Biochemist: What surface does this 89-residue minibinder cover on its target, a bacterial 2-isopropylmalate synthase LeuA allosteric (dimerisation) domain-containing protein?

The target is: MEASGGGPVDASFQAIEKAINSGSHLLLYSVNNITSGTDAQGEVTVRLEKDGLIVNGQGADTDIVIASAMAYINALNKLMTSMERQHPQV

The starting binder is: SNPPKKVSEEELFDFVAKSVQALILLRKILAGFPSVTPEKFDRVVDLAIKSLKNMRKRLKSKKHRKIIEEKIKEAEKIFKELQKEVRNR

Predicted structure:
């Protein structure tokens, strides 16, 4: 099992998950840089797993820290939706 | 057969409560990155708040929704303080 993250943003997400003891696991933190001159944009995928539910959150921005934050928020929203589908009324 | 584990209302509530805490920590971490501009910080804060409010309204228990509402209000206070810190860097 690999515990090392891909730079300070990945380490920050792992620290958040440990600090809140959420029961979710960060499975993937992936950055896909699209470099074309001065307007380079990063696309970030954050993959979370909780009790067998797996979701991919995505974000994009010229600032990779911002793209990462957006991807994490997106992943949390998708995880809520997946959990709702396992709830009796959904 | 498909034996999916059912998610209780208590588990949904716990997840939303922990999501509030996670987004508070994320905001504190973002405020520490010099590359993060005040404009972009504000946009992420707005997105985070909207997401938490949406999660809150999807909870079925009025008791749980009230507890999460209070947690979101505390998060909003923290976010406003962080927004000021980012602007004053």
């Amino acid at each position: 099992m690999e515990a090392s993250g891909g730079g300070p943003v990945d380490a920050s997400f792992q620290a958040i998950e440990k600090a809140i003891n959420s029961g979710s696991h960060l499975l993937l933190y992936s950055v896909n840089n699209i470099t074309s001159g001065t307007d380079a944009q990063g696309e970030v995928t954050v993959r979370l797993e909780k009790d067998g539910l797996i979701v991919n959150g995505q974000g994009a921005d010229t600032d990779i820290v911002i793209a990462s934050a957006m991807a994490y928020i997106n992943a949390l929203n998708k995880l809520m939706t997946s959990m709702e589908r396992q709830h009796p009324q959904v | 057969s498909n034996p999916p584990k059912k998610v209780s209302e208590e588990e949904l509530f716990d997840f939303v409560a922990k999501s509030v805490q996670a987004l508070i920590l994320l905001r504190k971490i973002l405020a520490g990155f010099p590359s993060v501009t005040p404009e972009k910080f504000d946009r992420v804060v707005d997105l985070a708040i909207k997401s938490l409010k949406n999660m809150r309204k999807r909870l079925k228990s009025k008791k749980h929704r009230k507890i999460i509402e209070e947690k979101i209000k505390e998060a909003e206070k923290i976010f406003k303080e962080l927004q000021k810190e980012v602007r004053n860097r």

Structural biologist: Its first two helices cover a largely hydrophobic helical face, running from target Val65 and Ile66 through Ile73 and Leu76 to Met80 and Met83. Acidic target residues Asp61 and Glu84 lie at opposite ends. None of these binders has been made or assayed; structures and outcomes alike are computed.

Biochemist: How would p.Leu12Met/p.Phe15Val/p.Ala48Leu/p.Leu59Met change the binder's engagement?

Structural biologist: Predicted engagement is far weaker, with no reliable placement. In helix 1, binder Phe15 originally lies against target Lys50, Leu76, Leu79, Met80 and Met83. Valine probably underfills that patch, though the other mutations may contribute.

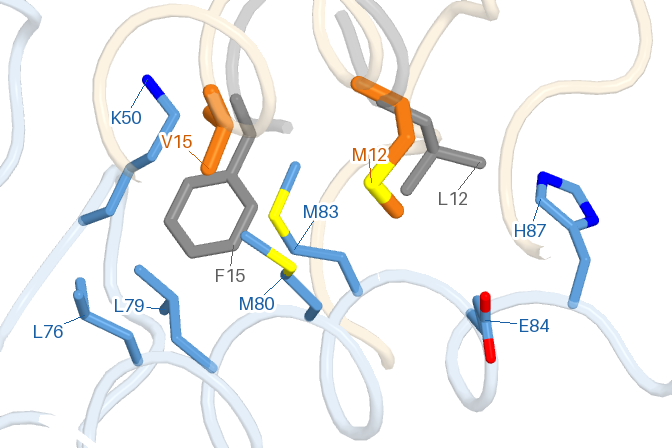
Binder p.Phe15Val/p.Leu12Met, old side chains gray and new orange, with target Leu76, Met80 and Met83 in blue. These views use one predicted model apiece and draw its polar contacts as dashes; a bond that most other predictions lack is treated as absent in the text.

Biochemist: Is p.Phe15Trp/p.Leu30Tyr/p.Phe33Met/p.Arg43Lys deleterious to binding?

Structural biologist: Yes, severely, in the prediction. No dependable complex emerges. Larger rings might crowd the sites of binder Phe15 and Leu30, the latter against target Val65 and Ala69.

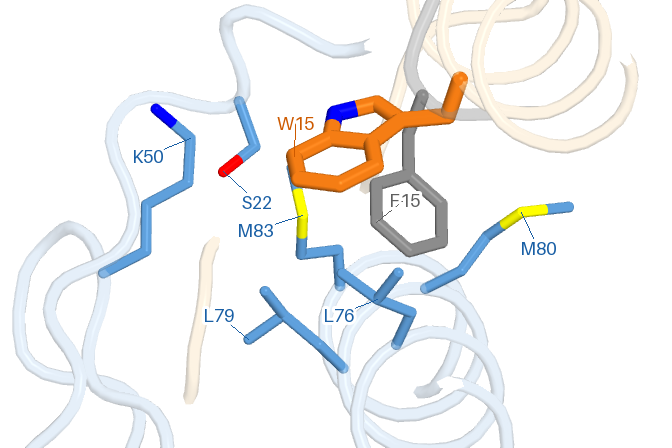
Binder p.Phe15Trp with target Lys50, Leu79 and Met80.

Biochemist: True or false: p.Lys6Tyr/p.Leu12Tyr/p.Ala22Thr/p.Leu30Tyr would cost binding.

Structural biologist: True, the predicted loss is large, and placement is uncertain. Binder Leu12 originally meets target Met83 and His87, and binder Ala22 meets target Tyr72. Bulkier, more polar replacements may fit poorly.

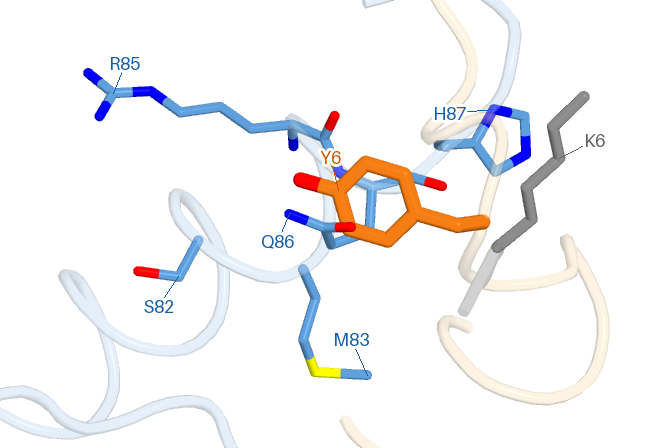
Binder p.Lys6Tyr, overlaid on the earlier pose, with target Gln86 and His87.

Biochemist: What would p.Pro4Leu/p.Ser19Ile/p.Phe33Trp/p.Val36Phe do to engagement?

Structural biologist: It weakens modelled engagement. Binder Ile19 gains packing on target Leu76, but binder Phe15 loses it. In the loop after helix 1, Trp33 trades target Pro8 for Val9, while Phe36 keeps target Ile66 and drops Val65. Added bulk seems merely to redistribute packing.

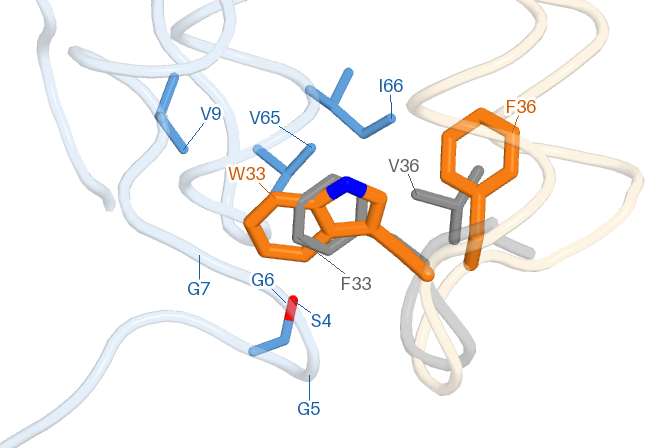
Binder p.Phe33Trp/p.Val36Phe with target Val9, Val65 and Ile66.

Biochemist: Does p.Leu12Met/p.Ile29Phe/p.Ser51Thr harm binding?

Structural biologist: No, it is predicted to help, and this candidate becomes the working design. Flexible binder Met12 lies along target Met80, Met83 and Glu84. Binder Phe29, late in helix 1, adds target Ala15 to Ser12 and Ile16. In helix 2, Thr51 exchanges serine's hydrogen bond to target Asn77 for packing on Ile73. Fuller nonpolar coverage may explain the joint gain.

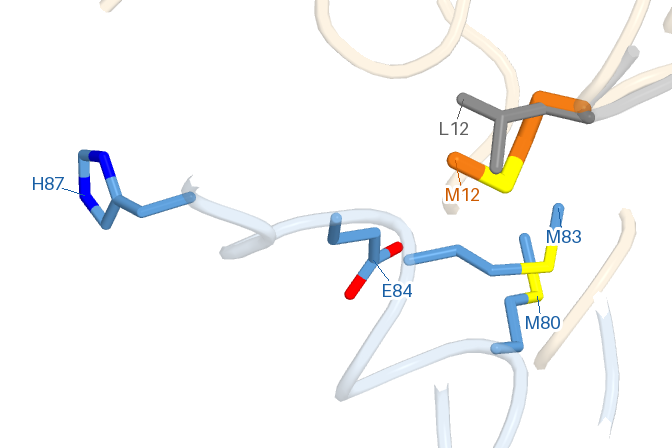
Binder p.Leu12Met with target Met80, Met83 and Glu84.

Biochemist: True or false: p.Lys6Tyr/p.Lys18Asn/p.Ala22Trp/p.Leu26Met would sacrifice binding.

Structural biologist: False; predicted binding is about the same, and the working design stays. Binder Trp22 reaches target Phe13, Ile16 and Ile20 and hydrogen-bonds to Tyr72, but one turn along, binder Met26 keeps only target Ala69. Gains and losses plausibly cancel.

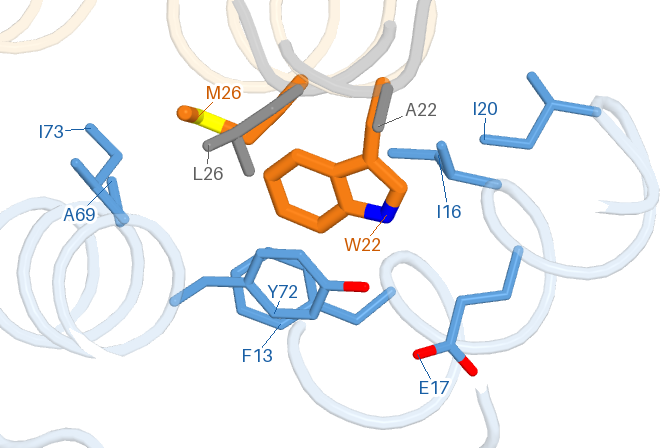
Binder p.Ala22Trp/p.Leu26Met with target Phe13, Ile16 and Tyr72.

Biochemist: How would p.Phe15Tyr/p.Phe29Ile/p.Arg43Glu/p.Arg58Tyr alter engagement?

Structural biologist: Computed engagement weakens. Replacing the helix 2 arginines removes their salt bridges to target Asp61 and Glu84, and binder Ile29 gives up target Ala15. A hydrogen bond from binder Tyr15 to the target's Leu76 backbone apparently cannot compensate.

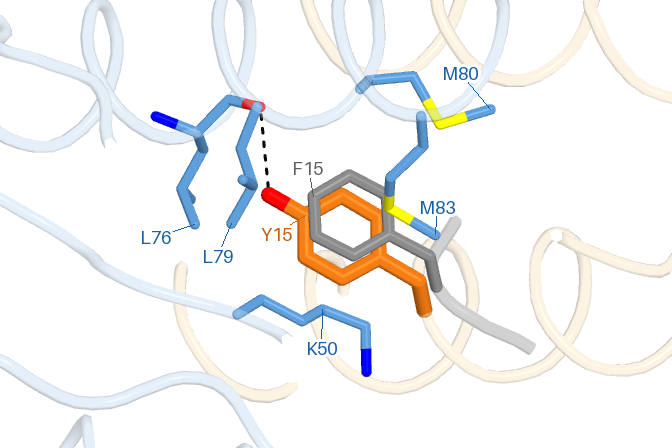
Binder p.Phe15Tyr with target Leu76, Leu79 and Met80.

Biochemist: Is p.Lys6Thr/p.Met12Tyr/p.Lys40Phe/p.Arg58Met detrimental?

Structural biologist: Yes, predicted binding falls sharply, leaving no trustworthy arrangement. Binder Lys40 and Arg58 normally pair with target Asp61 and Glu84, so neutralizing both may loosen each end of helix 2.

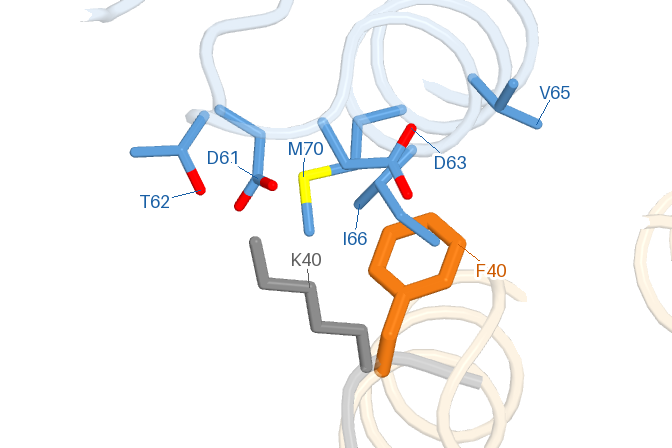
Binder p.Lys40Phe, overlaid on the earlier pose, with target Asp61 and Ile66.

Biochemist: True or false: p.Lys6Gln/p.Lys18Ala/p.Phe33Ser would reduce binding.

Structural biologist: False; expected binding roughly holds, though the candidate isn't adopted. Binder Ala18 loses target Asn21 but keeps Ser22, and binder Ser33 loses target Pro8 but keeps Val65. These peripheral contacts look dispensable, or are offset by binder Ser35 hydrogen-bonding to target Asp63.

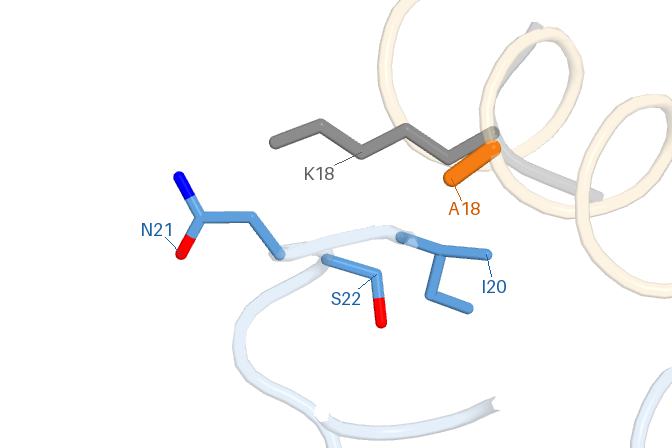
Binder p.Lys18Ala with target Asn21 and Ser22.

Biochemist: How would engagement respond to p.Leu23Ile/p.Phe29Ile/p.Phe33Lys/p.Thr51Ser?

Structural biologist: It is predicted to weaken. The reversions at binder positions 29 and 51 reduce packing on target Ala15 and Ile73. Binder Lys33 hydrogen-bonds to target Ser12 instead of covering Pro8 and Val65. Together they probably surrender too much nonpolar contact.

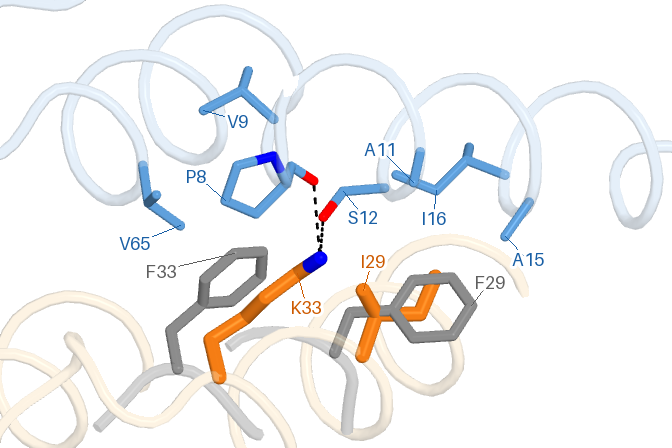
Binder p.Phe29Ile/p.Phe33Lys with target Ser12, Ala15 and Val65.

Biochemist: Is p.Phe29Asp/p.Phe33Val/p.Leu47Ala/p.Met55Gln deleterious?

Structural biologist: Yes, the computed penalty is large. Binder Asp29 retains only target Ala15, binder Val33 just grazes target Val65, and binder Gln55 loses target Leu76. Although binder Ala47 still meets target Met70 and Ile73, smaller or polar groups likely cover this greasy face poorly.

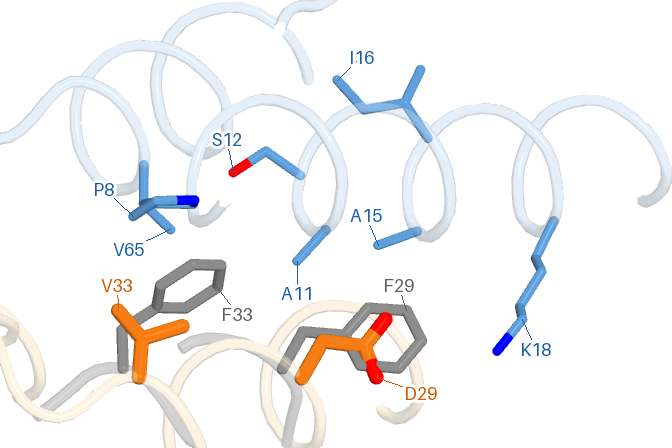
Binder p.Phe29Asp/p.Phe33Val with target Ala15, Ile16 and Val65.

Biochemist: True or false: p.Val16Phe/p.Lys18Tyr/p.Leu25Trp would cost binding.

Structural biologist: True, much predicted binding is lost. Binder Phe16 keeps target Met80, but binder Met12 loses it. Binder Tyr18 forfeits the hydrogen bond to target Asn21, and binder Trp25 shifts from target Ile16 to Ala19. The rings may disturb how helix 1 sits.

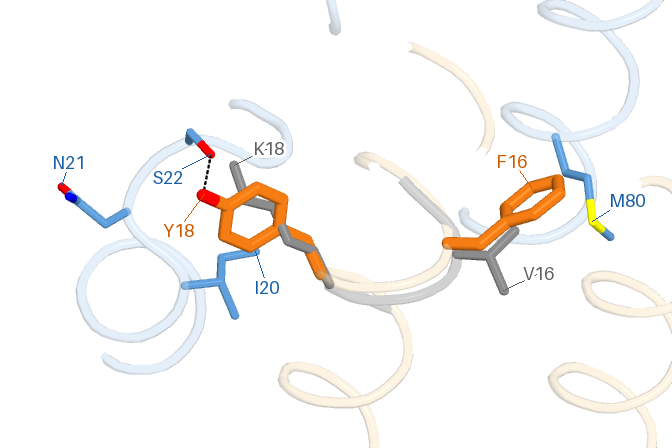
Binder p.Lys18Tyr/p.Val16Phe with target Asn21, Ser22 and Met80.

Biochemist: How would p.Leu30His/p.Ser35Thr/p.Val36Gly/p.Arg43Glu affect engagement?

Structural biologist: Modelled engagement drops steeply. Binder Thr35 and Gly36 hydrogen-bond to target Asp63, but binder positions 30 and 36 stop covering target Val65, and binder Glu43 cannot pair with target Asp61. Those hydrogen bonds, competing with water, seem poor substitutes.

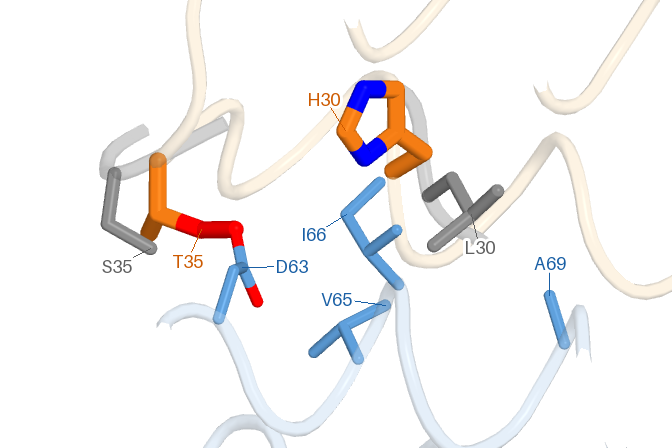
Binder p.Leu30His/p.Ser35Thr with target Asp63, Val65 and Ile66.

Biochemist: Does p.Val16Pro/p.Phe29Glu/p.Arg58Lys/p.Asn88Ser impair binding?

Structural biologist: Yes, greatly, by prediction. Without a credible complex, I can only infer that proline distorts helix 1 beside target Met80, or that glutamate is ill suited beside target Ile16.

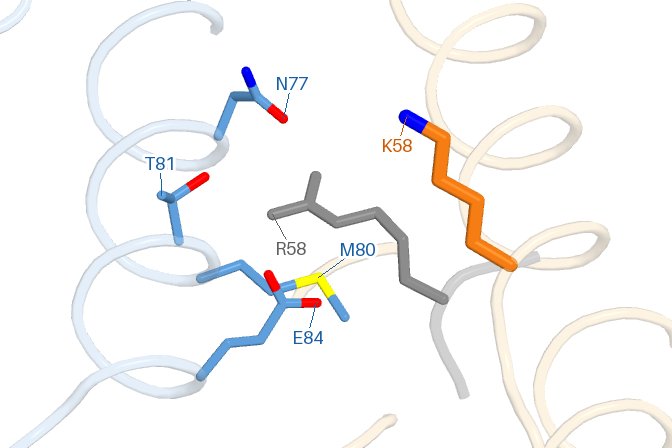
Binder p.Arg58Lys, overlaid on the earlier pose, with target Met80 and Glu84.

Biochemist: True or false: p.Phe29Tyr/p.Ser35Tyr/p.Lys40Asn would lessen binding.

Structural biologist: True, predicted binding declines. Binder Tyr29 holds none of phenylalanine's contacts steadily, and binder Tyr35, like serine, only brushes target Asp63. Shorter, neutral binder Asn40 keeps target Ile66 but loses the Asp61 salt bridge and Thr62 hydrogen bond. Either site of loss could matter.

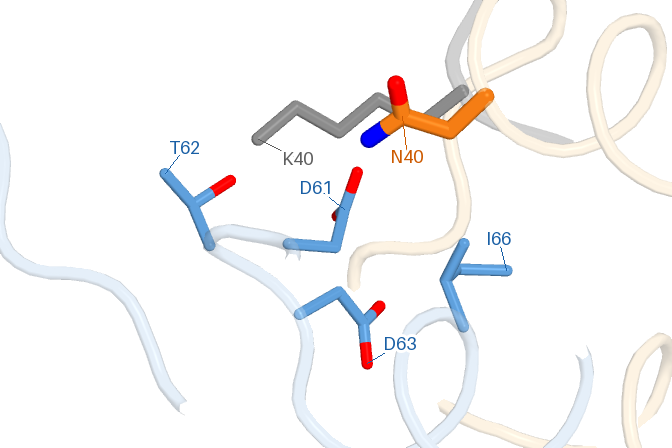
Binder p.Lys40Asn with target Asp61, Thr62 and Ile66.

Biochemist: What would p.Leu23Ile/p.Arg27Met/p.Arg58Lys/p.Lys80Ala do to engagement?

Structural biologist: It strengthens predicted engagement and becomes the working design. Binder Ile23 keeps target Ile73 and Leu76 while releasing Tyr72. Binder Lys58 preserves the salt bridge to target Glu84, though not the Asn77 hydrogen bond. Binder Met27 and Ala80 make no lasting contact. Elsewhere, binder Leu25 and Leu30 gain target Ile20 and Ile66, but other packing disappears, so the contacts don't clearly explain the improvement.

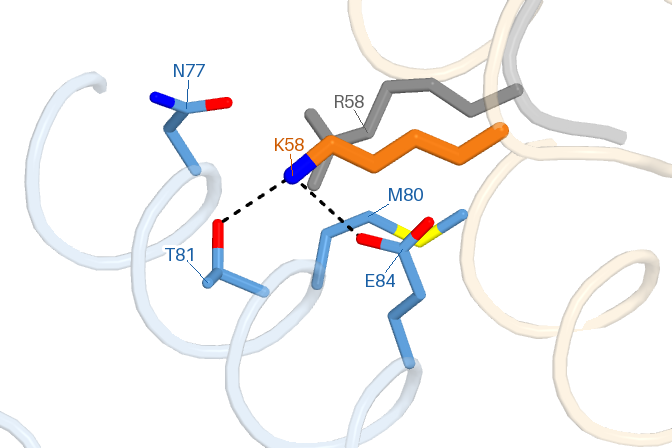
Binder p.Arg58Lys with target Asn77, Thr81 and Glu84.

Biochemist: Is p.Lys5Gly/p.Val16Ala/p.Ser19Gln/p.Ala48Gly deleterious?

Structural biologist: No, it is computed to be advantageous, and becomes the working design. Binder Gln19 rests on target Leu76, which serine scarcely reaches. Binder Gly5 leaves target Asp51, binder Ala16 eases off target Met80, and binder Gly48 still just skims target Ile73. Longer reach with less neighboring bulk may seat the helices better, but no mutation is isolated.

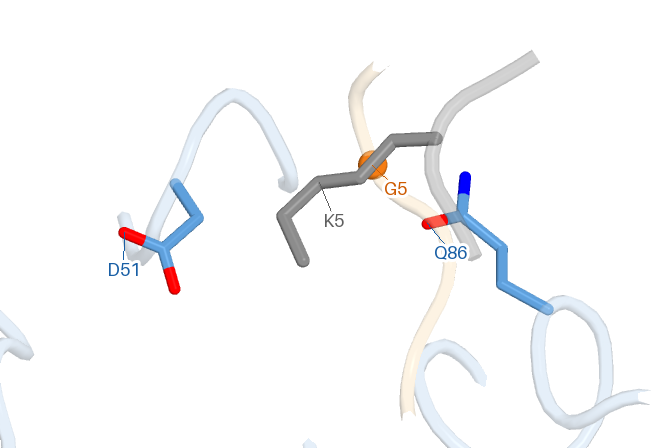
Binder p.Lys5Gly with target Asp51 and Gln86.

Biochemist: True or false: p.Gly5Lys/p.Met12Leu/p.Arg43Lys would cost binding.

Structural biologist: False; modelled binding is essentially retained, and the working design stands. Binder Leu12 matches methionine's contacts, while position 5 remains marginal. Binder Lys43 loses the bridge to target Asp61, suggesting that this pairing is expendable.

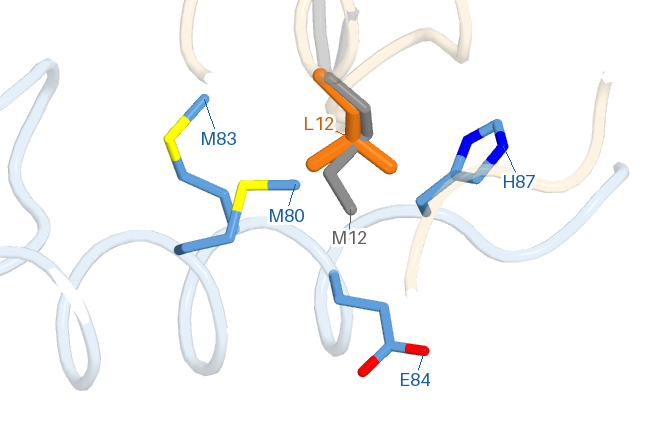
Binder p.Met12Leu with target Met80, Met83 and His87.

Biochemist: How would p.Met12Lys/p.Ala22Val/p.Phe29Gln/p.Leu59Ile change engagement?

Structural biologist: Expected engagement weakens. Binder Lys12 loses target Glu84 and His87, and binder Gln29 abandons the ring's current partners, target Val9 and Ser12. Binder Val7 also loses its backbone hydrogen bond to target Gln86. Binder Val22 moves from target Ile20 to Ser22 and Tyr72, apparently without making up the difference.

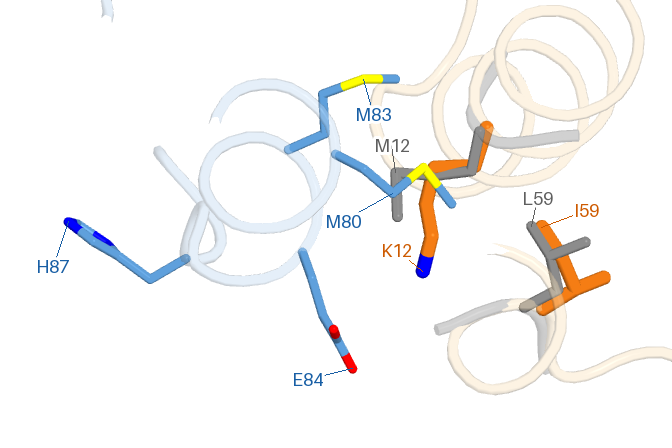
Binder p.Met12Lys/p.Leu59Ile with target Met80, Glu84 and His87.

Biochemist: Which design comes out best overall?

Structural biologist: The one carrying p.Lys5Gly/p.Leu12Met/p.Val16Ala/p.Ser19Gln/p.Leu23Ile/p.Arg27Met/p.Ile29Phe/p.Ala48Gly/p.Ser51Thr/p.Arg58Lys/p.Lys80Ala. Its predicted binding far exceeds the starting binder's, with a confidently modelled interface.

Its sequence is: SNPPGKVSEEEMFDFAAKQVQAIILLMKFLAGFPSVTPEKFDRVVDLGIKTLKNMRKKLKSKKHRKIIEEKIKEAEKIFAELQKEVRNR

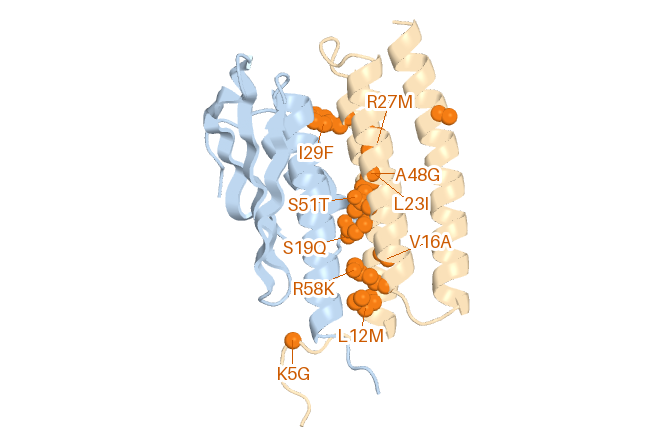
The whole final complex, target pale blue and binder pale orange, with side chains that differ from the start as orange spheres.

Biochemist: What does this target want from a binder?

Structural biologist: The predictions favor a continuous, closely fitted nonpolar face. On helix 1, that means methionine or leucine at 12 and phenylalanine at 15 against target Met80 and Met83. Binder Gln19 and Ile23 cover target Leu76, binder Leu25, Leu26 and Leu30 span target Ile16 and Ala69, and binder Phe29 sits by target Ser12. Every candidate replacing Phe15 or Phe29 fares worse, though always alongside other mutations.

On helix 2, they favor Val44, Leu47, Thr51 and Met55 along the target's Ile66 to Met80 stretch, flanked by positive charges: Lys40 for target Asp61, and lysine or arginine at 58 for target Glu84. Binder positions 6, 18 and 33 appear more forgiving.

The predictions disfavor combinations that put charge on the hydrophobic patches, remove those flanking charges, introduce proline into helix 1, or crowd it with several extra aromatic rings.